Engineer: The target is an XRE family transcriptional regulator from Alphaproteobacteria: MADRDRWIIHIKELRARHGVSLLEAERIALSDPHWRRWVERQINTDERCRKFARTHMAANRQASLIYKDGGVLKVR

The starting design is a 92-residue minibinder: MRFVIRLEYEDAEGKESTLAFLLKVPSEKEAKEIAEKAKKAASSVEVSIKPAEEASPEEEKLIKESRKQLAALGGLKAKQKVLDIILDYIDV

Backbone model:
């Protein structure tokens, strides 16, 4: 099973377990170093994921799960 | 039953963007209800839905690419509201 599929399943499980929104479930998931590293890889190596990450930062401002440090996108 | 949901919106740069997802839903009635709920939650996102058998080759490619973007977190707040409605039905 691809990591992308495992990510989607994990987010669904977190939403059900905690009764939370997509953004909050993603924040919880990113407390896991494995998922943190995987997401950081995606947003820095895949152009579509990078564009989506920039959109996330613009839309969420202070609530953003992503920030930019010296040209590199990082998970908070 | 499987359906393709298509989301058309303007990204933060003002550029037209499209996402598509494969959904697994018990019936066509429920699929239409999900699409209507999504459309009401985010009027700035154009939502359409059709049976998976009617998916074009372009849409099949788009579904694969759109799933990659789920890993990069939700973007626009309007798109996040739509994803909150449809995520549980996304077929992986």
């Amino acid at each position: 099973m691809a990591d992308r599929d495992r990510w989607i399943i994990h987010i669904k499980e977190l939403r059900a377990r905690h009764g939370v929104s997509l953004l909050e479930a993603e924040r919880i998931a990113l407390s896991d170093p494995h998922w943190r590293r995987w997401v950081e890889r995606q947003i820095n190596t895949d152009e579509r994921c990078r564009k989506f990450a920039r959109t996330h930062m613009a839309a969420n401002r202070q609530a953003s799960l992503i920030y930019k440090d010296g040209g590199v996108l990082k998970v908070r | 039953m499987r359906f393709v949901i298509r989301l058309e919106y303007e990204d933060a740069e003002g550029k037209e963007s499209t996402l598509a997802f494969l959904l697994k839903v018990p019936s066509e009635k429920e699929a239409k209800e999900i699409a209507e709920k999504a459309k009401k939650a985010a009027s700035s996102v154009e939502v359409s839905i059709k049976p998976a058998e009617e998916a074009s080759p372009e849409e099949e490619k788009l579904i694969k690419e759109s799933r990659k973007q789920l890993a990069a977190l939700g973007g626009l707040k309007a798109k996040q509201k739509v994803l909150d409605i449809i995520l549980d039905y996304i077929d992986v």

How does it sit?

Analyst: The structures and binding effects here are all predicted, not measured. The binder's second helix and following loop lie against target Trp38, Phe52 and His56. Its third helix meets target Phe52, Leu22 and Arg15, and its tail rests on target Ile8 and Ile9.

Engineer: Binder Glu65, in the second helix, forms a salt bridge with target Arg48. What does Glu65→Ser do to binding?

Analyst: Predicted binding is essentially unchanged, so the starting design stays. Serine finds no steady partner, while binder Arg67 gains contact with target Ile8. The bridge seems dispensable.

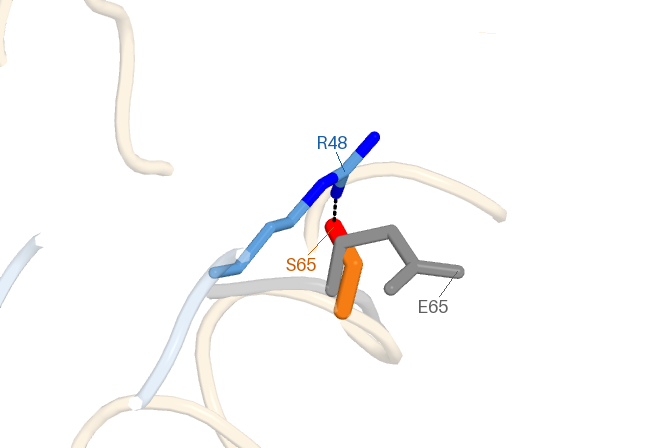
Glu65→Ser near target Arg48, with the old side chain gray, the new one orange and target residues blue. Throughout, dashed lines are the polar contacts of just the one model drawn; only those that persist from model to model count as bonds in the text.

Engineer: Binder Leu76, in the loop, rests on target Thr55. Is Leu76→Ser likely to gain or lose affinity?

Analyst: Likely neither, and it isn't kept. Serine only grazes target Thr55, suggesting that this packing adds little here.

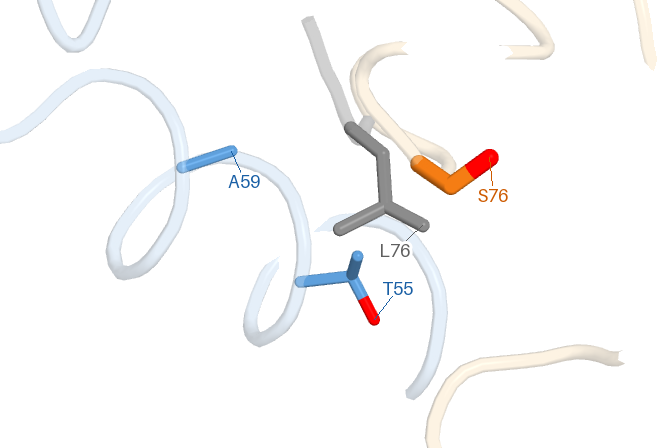
Leu76→Ser with target Thr55 and Ala59.

Engineer: Binder Lys79, in the third helix, lies against target Phe52. Does Lys79→Leu weaken or strengthen binding?

Analyst: It greatly strengthens predicted binding, giving the best design so far. Leucine keeps that contact, binder Leu19 joins it on the ring, and binder Ala12 reaches target Thr55. A hydrophobic side chain probably suits the aromatic surface better than a charged one.

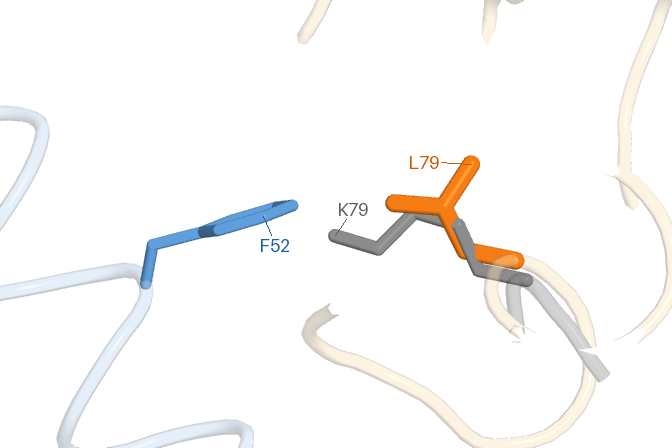
Lys79→Leu with target Phe52.

Engineer: In that design, binder Arg67 on the second helix touches target Arg4 and Ile8 and pairs with target Asp5. What follows from Arg67→Trp?

Analyst: Modelled binding becomes weaker, so arginine stays. Of those partners, tryptophan retains only Arg4. Its ring apparently cannot make up for the lost salt bridge and packing.

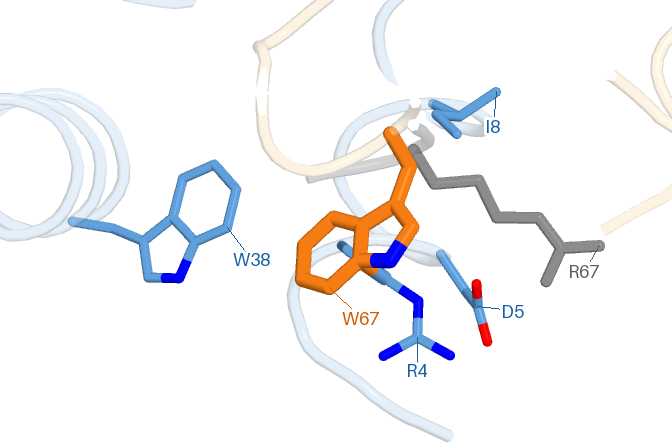
Arg67→Trp with target Arg4, Asp5, Ile8 and Trp38.

Engineer: The binder's loop residue Leu73 nestles among target Trp7, Glu26, Leu30, His56, Leu65 and Ile66. Should Leu73→Ser gain or lose affinity?

Analyst: It is likely to lose affinity, and is dropped. Serine hydrogen-bonds to target His56 and makes a backbone hydrogen bond with target Glu26, but probably leaves a largely hydrophobic pocket underfilled.

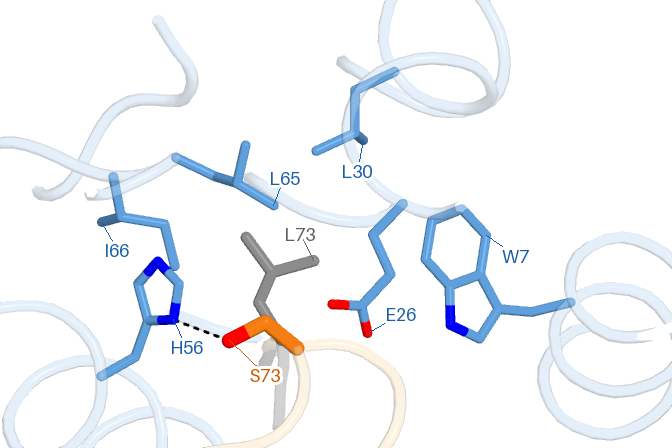
Leu73→Ser with target Trp7, Glu26, Leu30, His56, Leu65 and Ile66.

Engineer: Binder Glu65 now sits near the like charge of target Asp46. Does Glu65→Tyr weaken or strengthen binding?

Analyst: Neither; predicted binding is steady, and glutamate stays. Tyrosine hydrogen-bonds to target Asp46 and leans on target Arg48, yet this position seems to matter little.

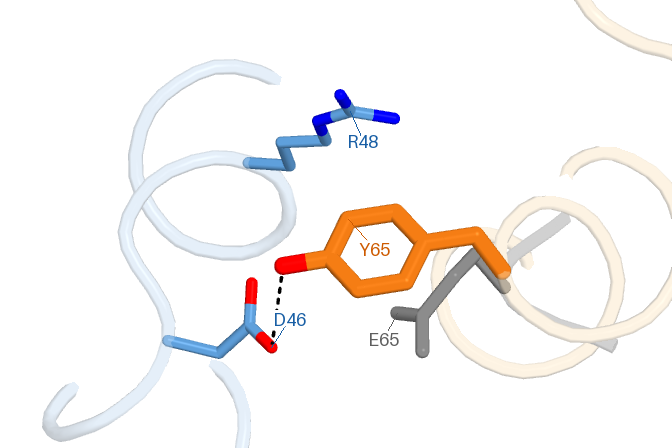
Glu65→Tyr with target Asp46 and Arg48.

Engineer: Binder Leu76 still touches target Thr55. With Lys79→Leu in place, what consequence does Leu76→Ser have?

Analyst: Computed binding becomes stronger, making this the best design so far. Serine again only brushes target Thr55, but binder Glu13 gains a salt bridge to target Lys51, and binder Ile90 meets target Ile8. The benefit may be indirect, and it seems to depend on the surrounding sequence, since the same mutation is neutral in the starting design.

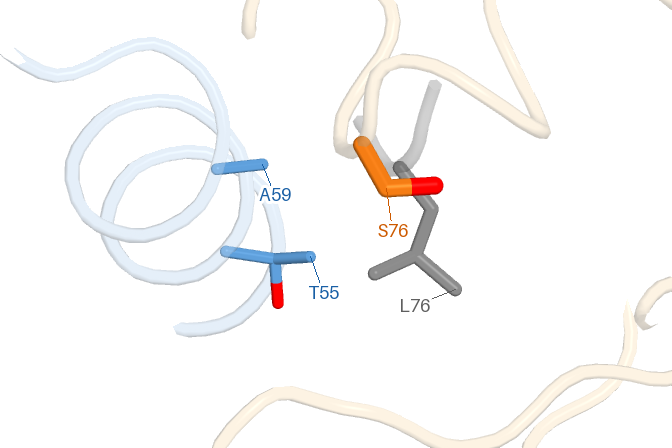
Leu76→Ser with target Thr55 and Ala59.

Engineer: Val92 ends the binder, against target Asp5, Ile8 and Ile9. Assess the Val92→Arg mutant's affinity.

Analyst: It is likely to lose a great deal, so valine stays. Arginine hardly reaches target Asp5, despite their opposite charges, and leaves both isoleucines. Hydrophobic packing probably anchors this tail.

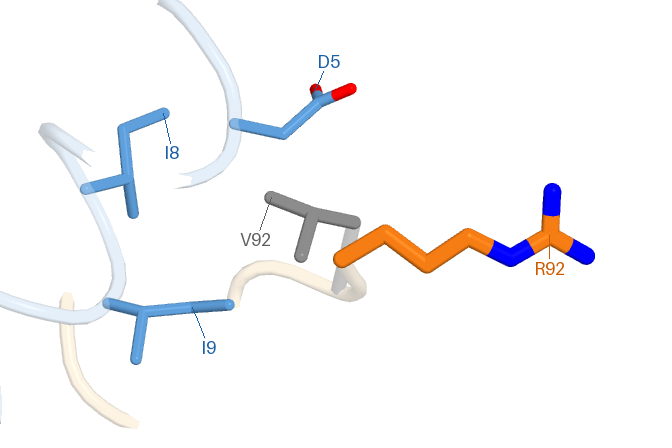
Val92→Arg with target Asp5, Ile8 and Ile9.

Engineer: Binder Leu73 fills its pocket and has a backbone hydrogen bond with target His56. Does Leu73→Val weaken or strengthen binding?

Analyst: It weakens predicted binding and isn't kept. Valine loses that bond and the contacts with target Trp7, Leu30 and Ile66. Being hydrophobic appears insufficient without leucine's reach.

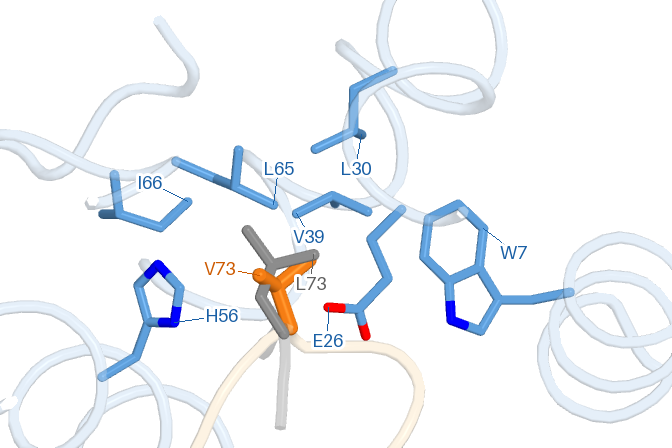
Leu73→Val with target Trp7, Glu26, Leu30, His56, Leu65 and Ile66.

Engineer: Binder Ala71, in the second helix, sits against target Trp38 and Gln42. What does Ala71→Pro do?

Analyst: Predicted binding becomes much weaker, so alanine stays. Proline adds contacts with target Arg4 and Trp7, but binder Lys68 loses its salt bridge to target Asp46. Lacking a backbone amide hydrogen, proline may distort the helix.

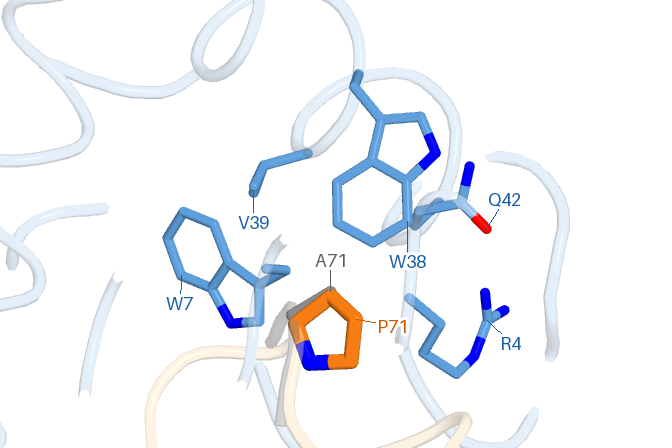
Ala71→Pro with target Arg4, Trp7, Trp38 and Gln42.

Engineer: At that same spot by target Trp38 and Gln42, would Ala71→Leu gain or lose affinity?

Analyst: It is expected to lose affinity, and is set aside. The binder shifts to a different pose, with this leucine on target Leu22. The original site probably lacks room for it.

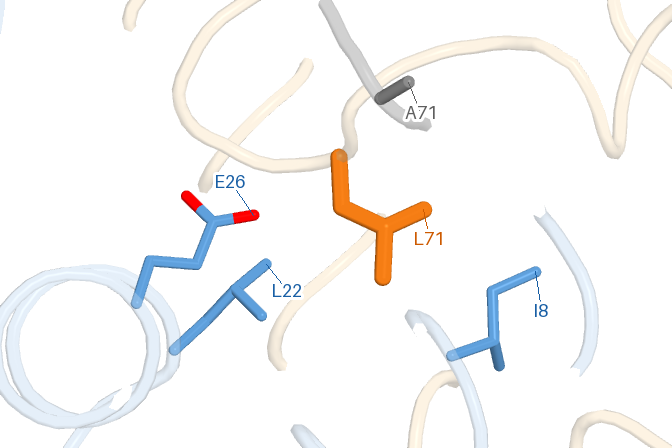
Ala71→Leu, with the old binder laid onto the new pose, near target Ile8, Leu22 and Glu26.

Engineer: Binder Leu83, in the third helix, contacts target Leu22. Does Leu83→Phe weaken or strengthen binding?

Analyst: Neither, in the predictions, so leucine remains. Phenylalanine spans target Leu22 and Phe52; the contacts don't explain why that brings no gain.

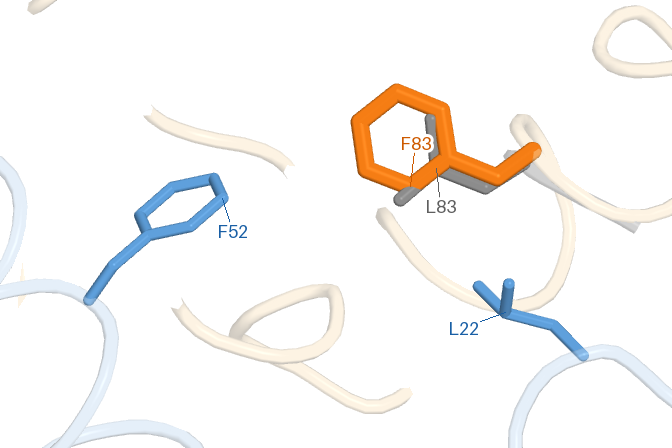
Leu83→Phe with target Leu22 and Phe52.

Engineer: Binder Leu62, in the second helix, just skims target Arg48. What is the effect of Leu62→Trp?

Analyst: Modelled binding is about the same, and the mutation isn't kept. Tryptophan makes no lasting target contact, probably because it lies at the interface's edge.

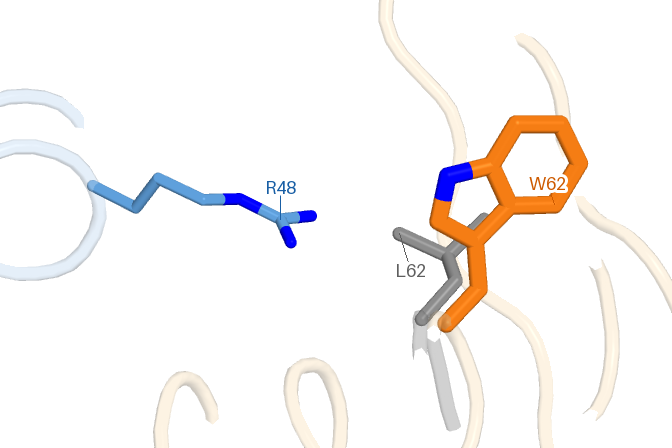
Leu62→Trp with target Arg48.

Engineer: Binder Asp84, in the third helix, holds target Arg15 by a salt bridge and a backbone hydrogen bond, and also bonds to target Leu22's backbone. Assess Asp84→Leu.

Analyst: It is likely to lose affinity, so aspartate stays. Leucine touches target Leu22 but makes none of those bonds, and binder Asp88 also loses its bridge to target Arg15. Packing seems a poor substitute for this polar network.

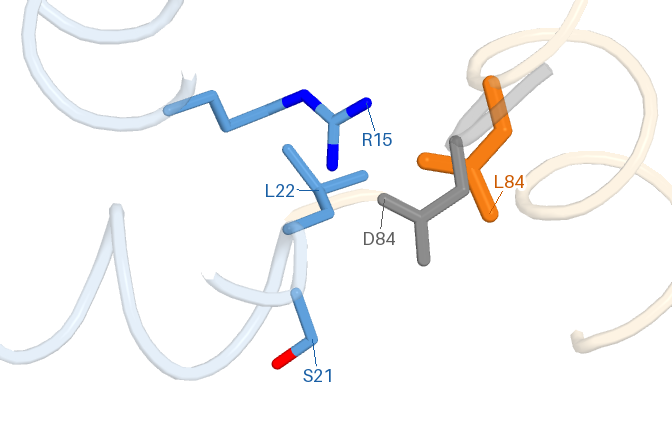
Asp84→Leu with target Arg15, Ser21 and Leu22.

Engineer: Back at binder Ala71, against target Trp38 and Gln42, does Ala71→Ser weaken or strengthen binding?

Analyst: Neither; computed binding holds, and alanine is retained. Serine keeps both contacts, presumably because it is nearly as small.

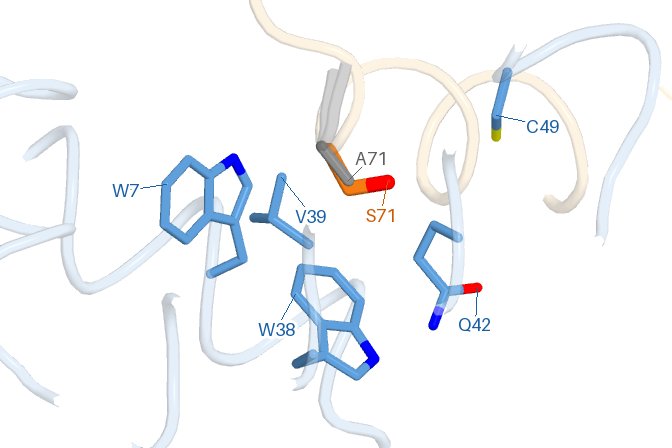
Ala71→Ser with target Trp38, Gln42 and their neighbors.

Engineer: And what consequence does Ala71→Val have beside those two target residues?

Analyst: Predicted binding becomes far weaker, so it is dropped. Valine keeps target Trp38 but loses Gln42, and binder Tyr9 leaves target Phe52. Branching next to the backbone probably suits neither the tight space nor the helix.

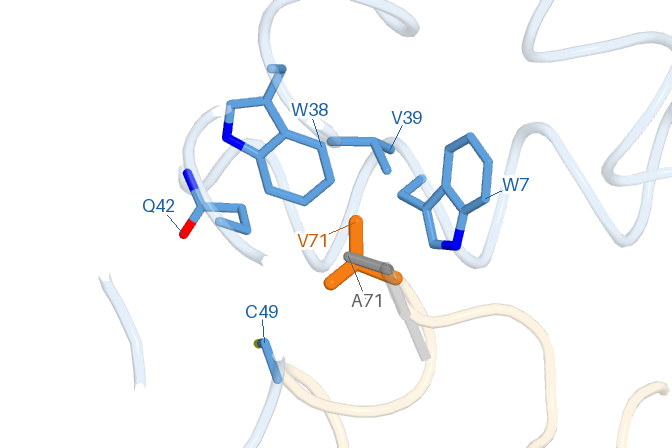
Ala71→Val with target Trp38, Gln42 and their neighbors.

Engineer: Binder Asp84 links target Arg15 and Leu22. Is Asp84→Phe likely to gain or lose affinity?

Analyst: It is likely to lose heavily, and aspartate again stays. The ring lies against target Arg15 without the salt bridge or hydrogen bonds. As with leucine, losing the carboxylate is the probable cause.

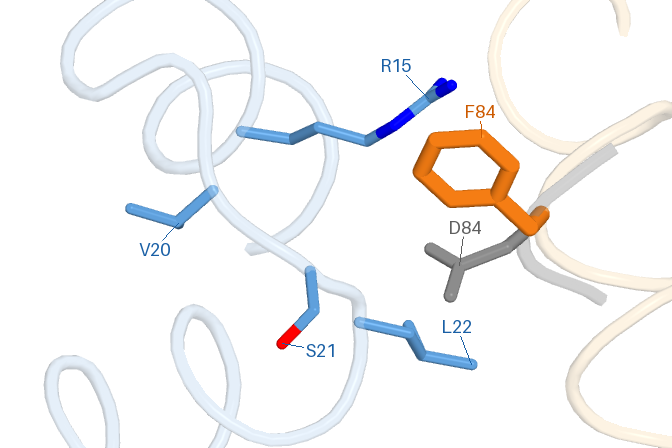
Asp84→Phe with target Arg15, Val20, Ser21 and Leu22.

Engineer: Binder Leu87, in the third helix, rests on target Lys12 and Arg15. Does Leu87→Val weaken or strengthen binding?

Analyst: It strengthens predicted binding, and this becomes the best design so far. Valine keeps only target Arg15, and binder Leu83 eases off target Leu22. A smaller side chain may fit more comfortably, but the contacts don't explain the gain.

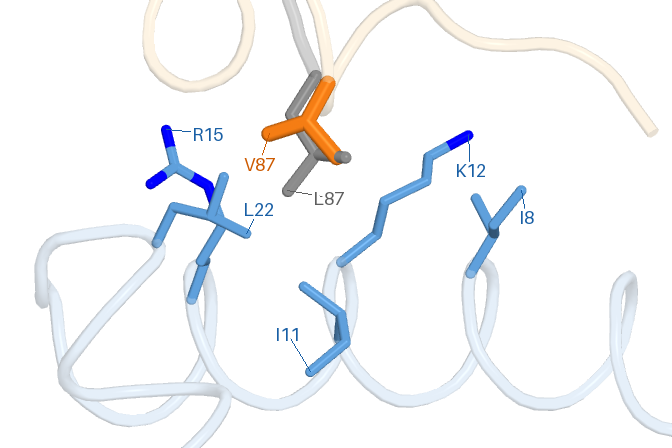
Leu87→Val with target Lys12, Arg15, Leu22 and their neighbors.

Engineer: Binder Leu83 now scarcely reaches target Leu22. What does Leu83→Phe do in this setting?

Analyst: Predicted binding is again about unchanged, so leucine stays. Phenylalanine contacts target Leu22 and Phe52 as before, suggesting that either hydrophobic side chain serves.

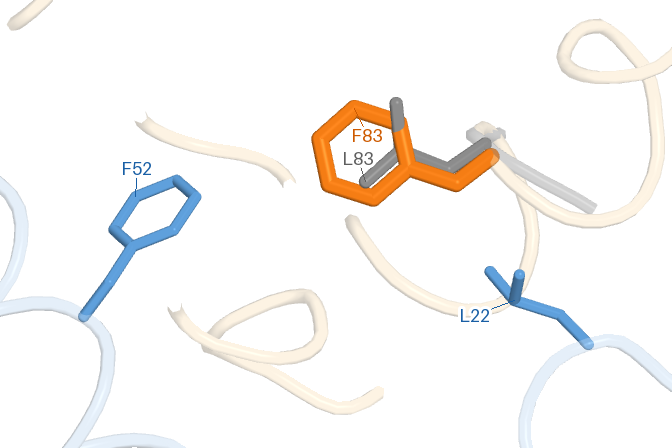
Leu83→Phe with target Leu22 and Phe52.

Engineer: Which design is best overall?

Analyst: The Leu76→Ser/Lys79→Leu/Leu87→Val mutant, which has a confidently modelled interface and is predicted to bind far better than the start: MRFVIRLEYEDAEGKESTLAFLLKVPSEKEAKEIAEKAKKAASSVEVSIKPAEEASPEEEKLIKESRKQLAALGGSKALQKVLDIIVDYIDV

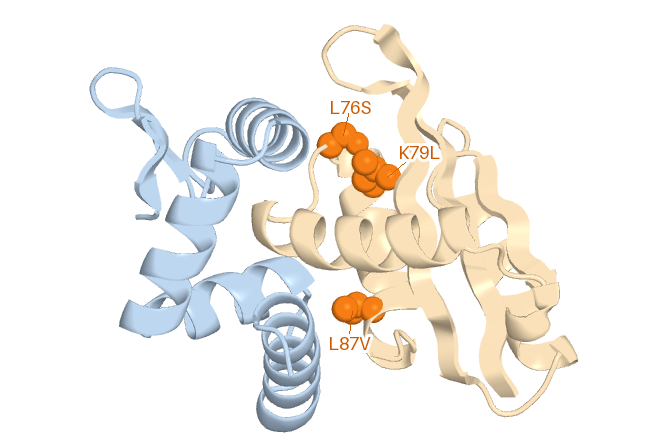
The final complex, target pale blue and binder pale orange, with binder Ser76, Leu79 and Val87 as orange spheres.

Engineer: What does this target want from a binder?

Analyst: The predictions favor hydrophobic side chains at three binder positions: Leu79 on target Phe52, Leu73 in the pocket by target His56, and Val92 on target Ile8 and Ile9. They also favor complementary charges, with binder Asp84 facing target Arg15 and binder Arg67 facing target Asp5. Binder position 71 does best with alanine or serine against target Trp38. Valine is preferred to leucine at binder position 87, as is serine at 76 once Leu79 is present, while the changes tried at 62, 65 and 83 matter little.

On the binder, the predictions argue against bulk or proline at 71, shorter side chains at 73, hydrophobic replacements at 84, tryptophan at 67 and arginine at 92.